Biochemist: The target is a protein from the Phaseoleae legumes containing a plant-type leucine-rich repeat N-terminal domain.

Its sequence, possibly a single domain, is: MVNRNKLSGKIPPELGNLGNLRSMDLSDNQLEGNIPVSFGNLKSLKFLWLQNNKLTGSIPKEVIDLHLPVFNVSGNHIHGADGNIPMKF

The starting antibody Fv is: VH: EVQLVESGAEVKKPGSSVKVSCKASGYTKTIYTMHWVRQAPGQGLEWMGGIFTLLGATYYAQKFQGRVTITADESTSTAYMELSSLRSEDTAVYYCARVTYGPDEVREVWGQGTTVTVSS VL: QSALTQPASVSGSLGQSVTISCTGTSSDVGEFIVISWYQQHPGKAPNLMIYEDKRPSGVSNRFSGSKSGNTASLTISGLQAEDEADYYCSSFDSFPPAVFGGGTKLTVL

Folding the sequences together gives this model.
Amino acid sequence: MVNRNKLSGKIPPELGNLGNLRSMDLSDNQLEGNIPVSFGNLKSLKFLWLQNNKLTGSIPKEVIDLHLPVFNVSGNHIHGADGNIPMKF
Amino acid sequence: EVQLVESGAEVKKPGSSVKVSCKASGYTKTIYTMHWVRQAPGQGLEWMGGIFTLLGATYYAQKFQGRVTITADESTSTAYMELSSLRSEDTAVYYCARVTYGPDEVREVWGQGTTVTVSS
Amino acid sequence: QSALTQPASVSGSLGQSVTISCTGTSSDVGEFIVISWYQQHPGKAPNLMIYEDKRPSGVSNRFSGSKSGNTASLTISGLQAEDEADYYCSSFDSFPPAVFGGGTKLTVL
């Protein structure tokens, strides 16, 4: 993985329209705000890397319900999630 | 239907840079990724990098990190790939490819390829 | 970096079935890793034939993809002359780099 971005601002909810997306790596940026509820629409998603950003709030129930095999939110300010969180599969 | 048209063939000297453009025509309102893949004569396909246009997020193959820059201009529906410090082994056809991940299917569209020849 | 291994060539007779393999490690061809298959005719851009086990619109149902352990397979049934091409597998894992196999030349006998 070769992410070389310094993305800032909020995660666009429009990313939830990528219904066949299997992987999303937004790690190691300066993203802020909450994980969008619309990510619950990513029914094909298996990998979600959000670590090392400035994200806040809680993980939306709709995202928890995806049961992502790989889900990392460490290094943010998300309530109840301080590390790499294995979701039930 | 989206079509991708790449810029014309280039002949370059070692040590110089090349910038290939990839312009989308047709309907382009979907969120997509744009990728650059090259193929040296008689060789296989090699992924160079890509851009997630909504975010402006770029990703590069480790082999090309530091030599390749990928950008996009959404106002002109054009993506660009610039490869610097060219050498003879960079002689190849350079393809752009557009990928959408809609709810019904994954769709890919490829450009026609741009031949870049690097010679003394 | 990881590599995907394909046979350099395969052949099959008209009307028969042929299978092209793509082998890697569990990080290249794992339970959750998508493997895509591309067809390339001489002088043309590659064309996506299979995304894991799904066919894009317009791709013949003679093409199917499967995966078992660290090996993905492309099967072409009812082999036709126009199937003669190079075939590439790719480990598709958005936002890590895509890796292509070395390619397999299919000859139709």

Where is the site?

Structural biologist: It spans a helical patch around L15, the loop from L18 to R22, and neighbouring strands. Target residues go unprefixed, while H: and L: mark the binder's heavy and light chains, each numbered sequentially. All structures and binding effects here are computed, not measured.

Biochemist: Step 1 is H:T53N+H:T100S, at CDR positions without steady target contacts. Does it strengthen or weaken the modelled complex?

Structural biologist: It weakens it, leaving no reliable pose. The contacts don't explain why.

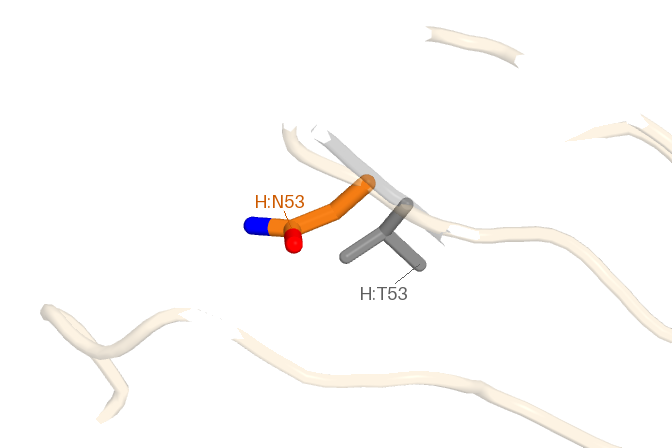
H:T53N, with the old side chain gray and the new orange; target residues, otherwise blue, are too distant to draw. The close-ups each come from a single predicted structure, whose polar contacts are dashed; the discussion ignores those that don't recur across predictions.

Biochemist: Step 2 is L:I33W+L:E52F+L:S94N. The isoleucine rests on F47, the glutamate salt-bridges R22, and the serine grazes L21 and S23. What happens to binding?

Structural biologist: Predicted binding is badly impaired, and the pose is uncertain. Two new aromatics may crowd the interface.

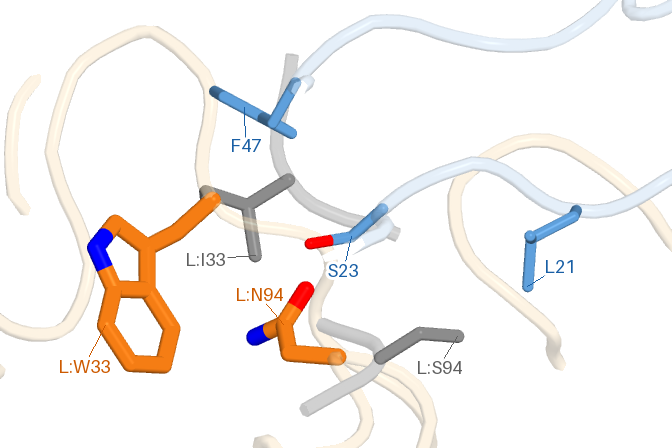
L:S94N and L:I33W with L21, S23 and F47.

Biochemist: Step 3 is H:Y101L+L:F32G+L:V34D. The CDR-H3 tyrosine lies against L18, N20 and L21; the phenylalanine meets K46, F47 and P69, and the valine R22. Is the binder less sticky?

Structural biologist: Yes, far less in the prediction, with no dependable placement. Removing two rings probably costs packing.

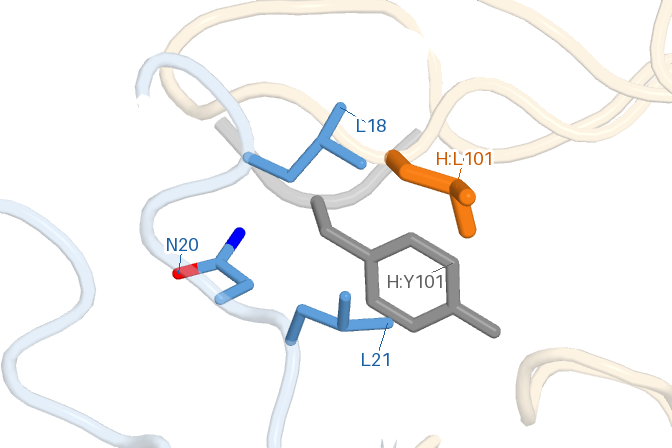
H:Y101L with L18, N20 and L21.

Biochemist: Step 4 is H:L54V+H:A57S+L:P96Y. The CDR-H2 leucine covers P12 and L15; the alanine skims N5 and L7, and the proline W49. Does this bind more tightly than the incumbent?

Structural biologist: No, it is predicted to bind less tightly. The pose is unresolved, but valine may fit the helical patch less well.

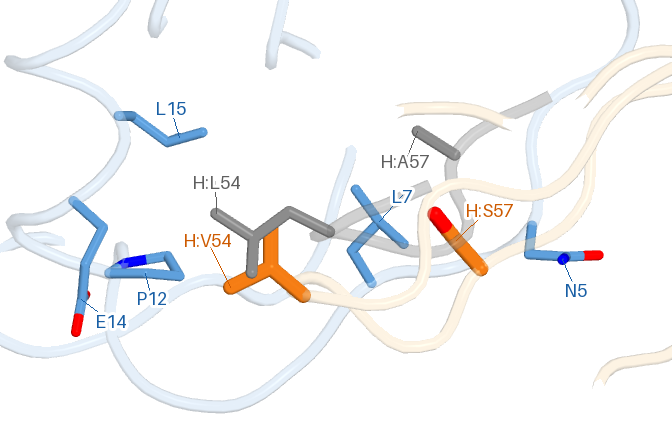
H:L54V and H:A57S with N5, L7, P12, E14 and L15.

Biochemist: Step 5, H:A57H+H:Y101A+L:F95V, changes that alanine, the loop-contacting tyrosine, and a CDR-L3 ring lying along S23, M24 and D25. Stronger or weaker?

Structural biologist: Much weaker as modelled, without a trustworthy pose. Smaller side chains plausibly leave gaps where the rings sit.

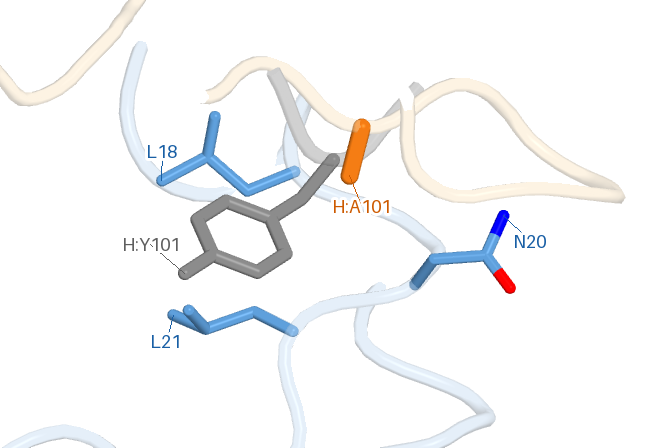
H:Y101A, overlaid on the earlier pose, with L18, N20 and L21.

Biochemist: Step 6 is H:T53P+H:Y101F+H:G102L. The threonine has no steady partner; the tyrosine's backbone hydrogen-bonds to G19 and N20, and the glycine's to N20. What does this do?

Structural biologist: It enhances predicted binding and becomes the incumbent. H:P53 stays clear of the target, H:F101 rests on L18, and H:L102 brushes G19 and N20. Hydrogen bonds to that loop disappear, including one from L:Y51, so the contacts don't explain the gain.

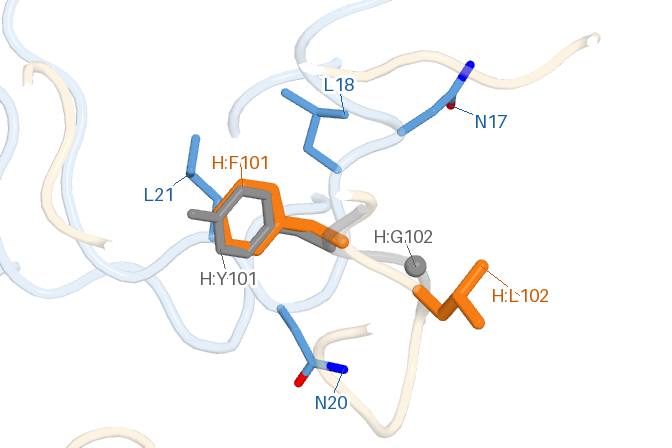
H:Y101F and H:G102L with N17, L18, N20 and L21.

Biochemist: Step 7 is L:V34Y+L:Y51W+L:F95D. The valine contacts R22, the framework tyrosine grazes N20 and L21, and the phenylalanine now meets M24 and L26. Does stickiness drop?

Structural biologist: Yes, sharply in the model, and no clear pose emerges. Added bulk, or a charge beside hydrophobic residues, could be responsible.

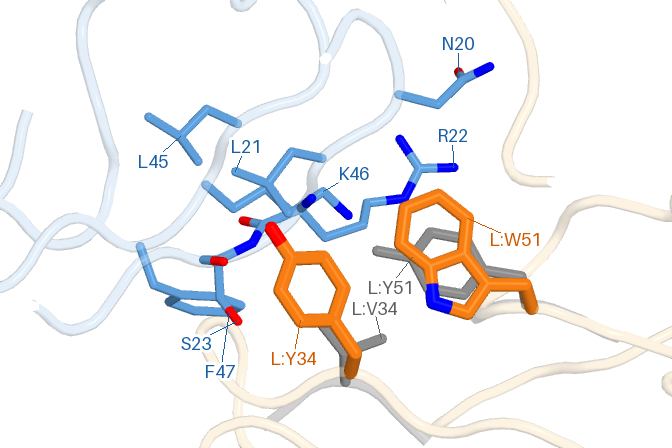
L:V34Y and L:Y51W, overlaid on the earlier pose, with N20 to S23 and L45 to F47.

Biochemist: Step 8 is H:P103Y+L:Y51D. Both original residues lightly touch the loop around N20. Is binding tighter?

Structural biologist: No, it is computed to be far looser, with uncertain placement. Such light contacts explain little; the proline may shape CDR-H3.

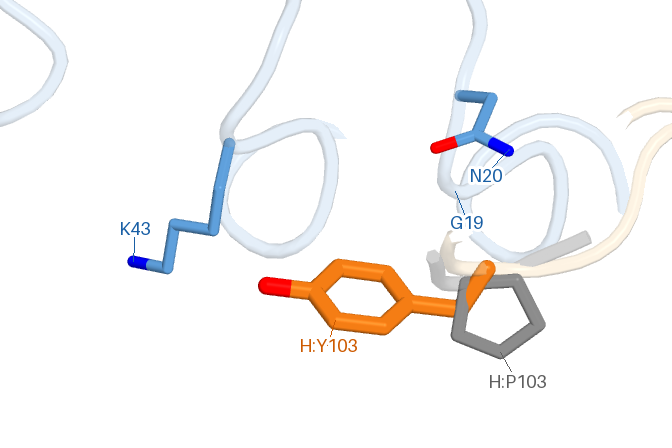
H:P103Y with G19, N20 and K43.

Biochemist: Step 9 is H:I31V+H:L102A+H:P103G. The CDR-H1 isoleucine sits against E14 and L18; the others skim G19 and N20. Does the complex strengthen or weaken?

Structural biologist: The predicted complex weakens greatly and lacks a settled pose. Shorter side chains may lose packing, and glycine may loosen CDR-H3.

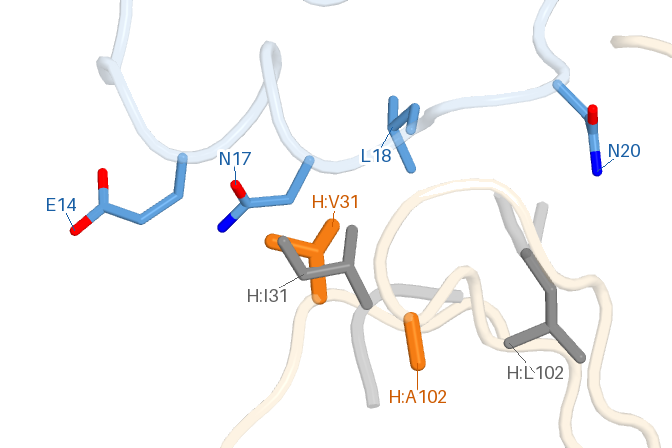
H:I31V and H:L102A with E14, N17, L18 and N20.

Biochemist: Step 10 is H:L54H+H:Y59E+L:F32L. The leucine touches P12 and L15, the tyrosine V2 and R4, and the phenylalanine F47. How does binding respond?

Structural biologist: It is severely impaired in the model, with no reliable placement. The polar heavy-chain replacements may suit L15 and V2 poorly.

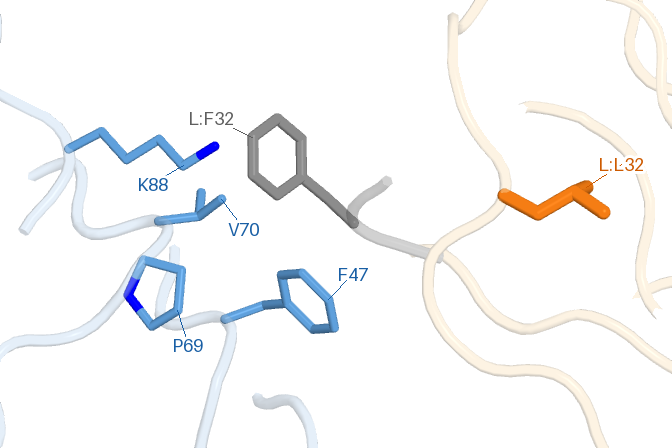
L:F32L, overlaid on the earlier pose, with F47, P69, V70 and K88.

Biochemist: Step 11 is H:V106T+L:F32I. The valine grazes N20, and the CDR-L1 ring leans on F47. Is the binder less sticky?

Structural biologist: No, it is predicted to be far stickier, and becomes the incumbent. Neither new residue holds a steady contact, but H:F101 gains backbone hydrogen bonds with G19 and N20, and H:L102 settles against N17. The benefit may be an indirect reseating of CDR-H3, though neither edit can be credited alone.

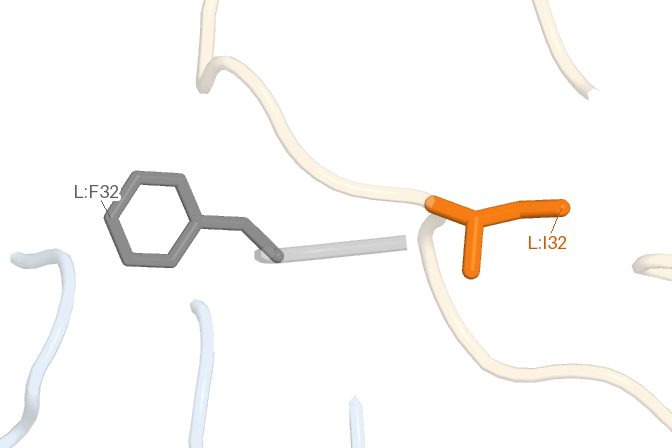
L:F32I, with the old binder overlaid on the new pose and no target residue near enough to draw.

Biochemist: Step 12 is H:Y59F+H:R107N+L:F95Y. The tyrosine contacts V2 and R4, and the arginine lies near the like-charged R22. The phenylalanine meets M24 and L26, and pairs backbones with D25. Is this tighter than the incumbent?

Structural biologist: No, predicted binding is much looser and the pose unclear. Removing one hydroxyl and adding another may outweigh any relief of charge repulsion.

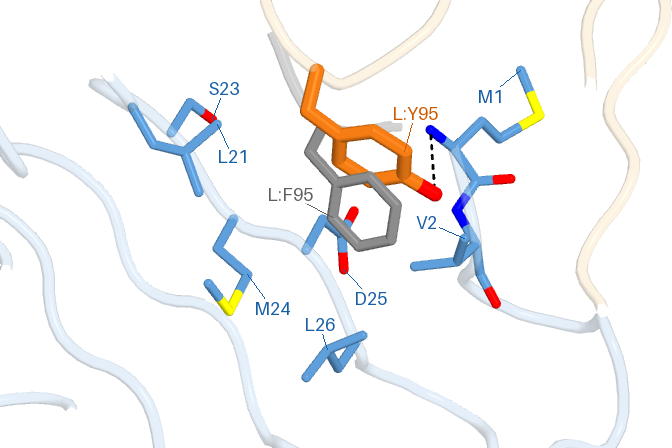
L:F95Y with M1, V2, L21 and S23 to L26.

Biochemist: Step 13 is H:F101D+H:L102A+L:P96K. The ring covers L18, N20 and L21, the leucine meets N17 and L18, and the proline brushes R4 and D25. Stronger or weaker?

Structural biologist: Weaker, as computed. H:D101 hydrogen-bonds to the loop but loses L21, H:A102 disengages, and heavy-chain contacts with V2 and N3 are lost. L:K96 reaches D25 and S27, apparently too little to offset the lost hydrophobic packing.

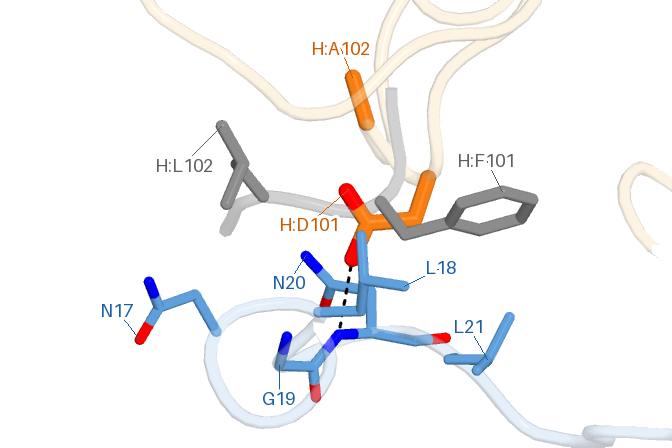
H:F101D and H:L102A with N17 to L21.

Biochemist: Step 14, H:L54I+H:F101L+H:L102P, changes the same CDR-H3 pair and the leucine on P12 and L15. What happens to binding?

Structural biologist: Predicted binding is impaired. H:I54 trades L15 for E14, H:L101 and H:P102 rest only on L18, and L:F95 loses its bond to D25. Leucine probably spans the target loop less well than a ring.

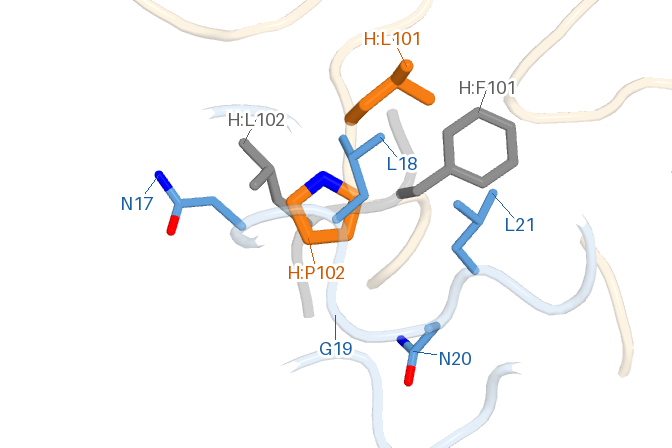
H:F101L and H:L102P with N17 to L21.

Biochemist: Step 15 is H:Y59A+H:F101S+L:I32F. It replaces the tyrosine on V2 and R4, the ring on the loop, and an isoleucine without steady contacts. Does stickiness fall?

Structural biologist: Yes, steeply in the prediction. L:F32 reaches K46 and F47, but H:A59 only skims its strand, H:S101 keeps just a backbone bond to N20, and H:L102 loses its packing. The restored ring seemingly cannot replace the two removed.

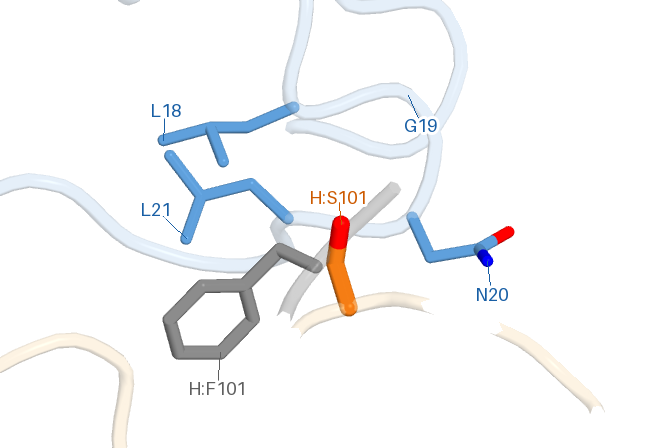
H:F101S with L18 to L21.

Biochemist: Step 16 is H:L54M+H:P103L+L:D93W. The leucine covers P12 and L15, the proline grazes N17, G19 and N20, and the aspartate salt-bridges R22. Is binding tighter?

Structural biologist: No, it is modelled as far looser. H:M54 shifts from L15 to E14, H:L103 stays peripheral, and L:W93 finds no steady partner. H:F101 also loses L21 and its backbone bonds, suggesting that CDR-H3 is unseated.

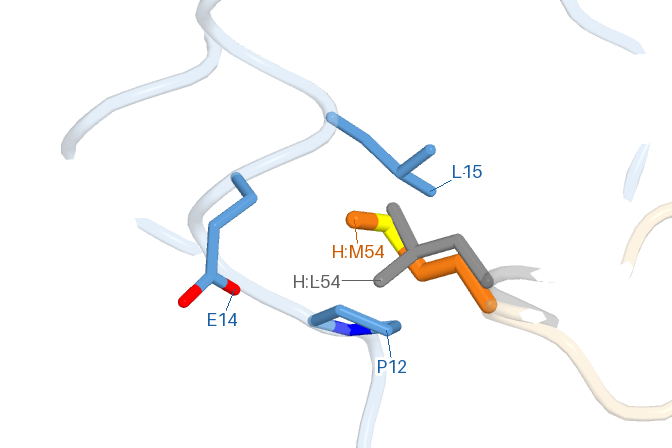
H:L54M with P12, E14 and L15.

Biochemist: Step 17 is H:F101S+L:V34L+L:S94G. The ring spans L18, N20 and L21, the valine meets R22, and the serine brushes S23. Does the complex strengthen or weaken?

Structural biologist: The computed complex weakens greatly, with no dependable pose. Losing the ring is a plausible contributor.

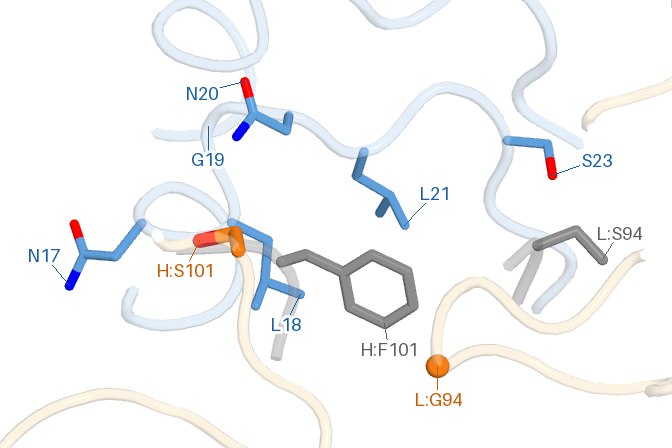
H:F101S and L:S94G with N17 to L21 and S23.

Biochemist: Step 18 is L:E52A+L:F92I+L:P96T. The CDR-L2 glutamate salt-bridges R22 and K46, the phenylalanine has no steady contact, and the proline skims R4 and D25. What does this do?

Structural biologist: It enhances predicted binding and becomes the incumbent. L:A52 only grazes R22, and the other new residues make no lasting contact. L:I32 gains F47, while L:F95 gains L21 but loses its D25 bond. Repacking may compensate for the lost salt bridges.

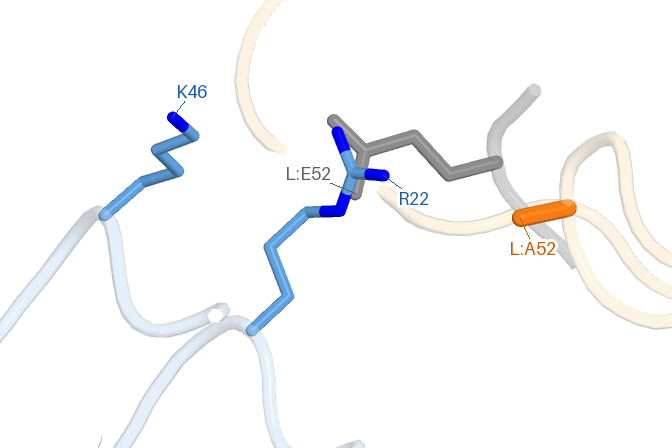
L:E52A with R22 and K46.

Biochemist: Which design is best overall?

Structural biologist: This incumbent, carrying H:T53P+H:Y101F+H:G102L+H:V106T+L:F32I+L:E52A+L:F92I+L:P96T. It is predicted to bind far better than the start, through a confidently modelled interface.

Its sequence is: VH: EVQLVESGAEVKKPGSSVKVSCKASGYTKTIYTMHWVRQAPGQGLEWMGGIFPLLGATYYAQKFQGRVTITADESTSTAYMELSSLRSEDTAVYYCARVTFLPDETREVWGQGTTVTVSS VL: QSALTQPASVSGSLGQSVTISCTGTSSDVGEIIVISWYQQHPGKAPNLMIYADKRPSGVSNRFSGSKSGNTASLTISGLQAEDEADYYCSSIDSFTPAVFGGGTKLTVL

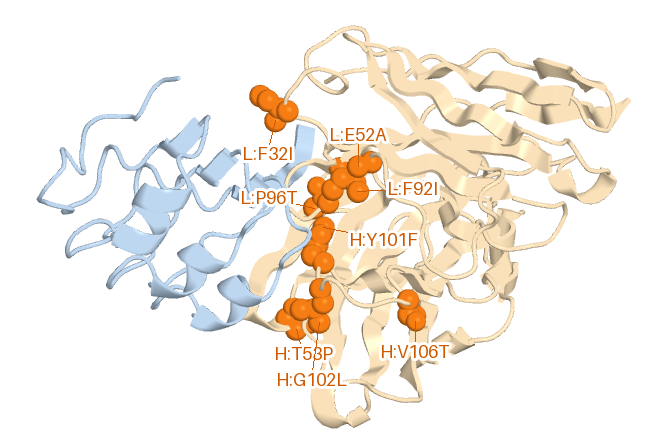
The final complex, with the target pale blue, the binder pale orange and the changed side chains as orange spheres.

Biochemist: So what does this target want?

Structural biologist: The predictions favor hydrophobic packing supported by backbone hydrogen bonds. That means an aromatic ring at H:101 over L18 and L21, with its backbone paired to N20 and H:L102 alongside on N17. H:I31, H:F52, H:L54 and H:L55 cover the patch from P12 to L18, and L:F95 meets L18, L21 and M24. H:Y59 lies on V2 and R4, while nearby backbone groups bond to M1, N3 and N5. Isoleucine suffices at L:32 beside F47 and W49, and the salt bridges from L:E52 appear dispensable.

Edits always come in groups, so single-position lessons remain inferences. Still, the predictions argue against non-aromatic residues at H:101, larger or charged residues in place of L:V34, and replacing H:L54, H:Y59, H:P103 or L:F95.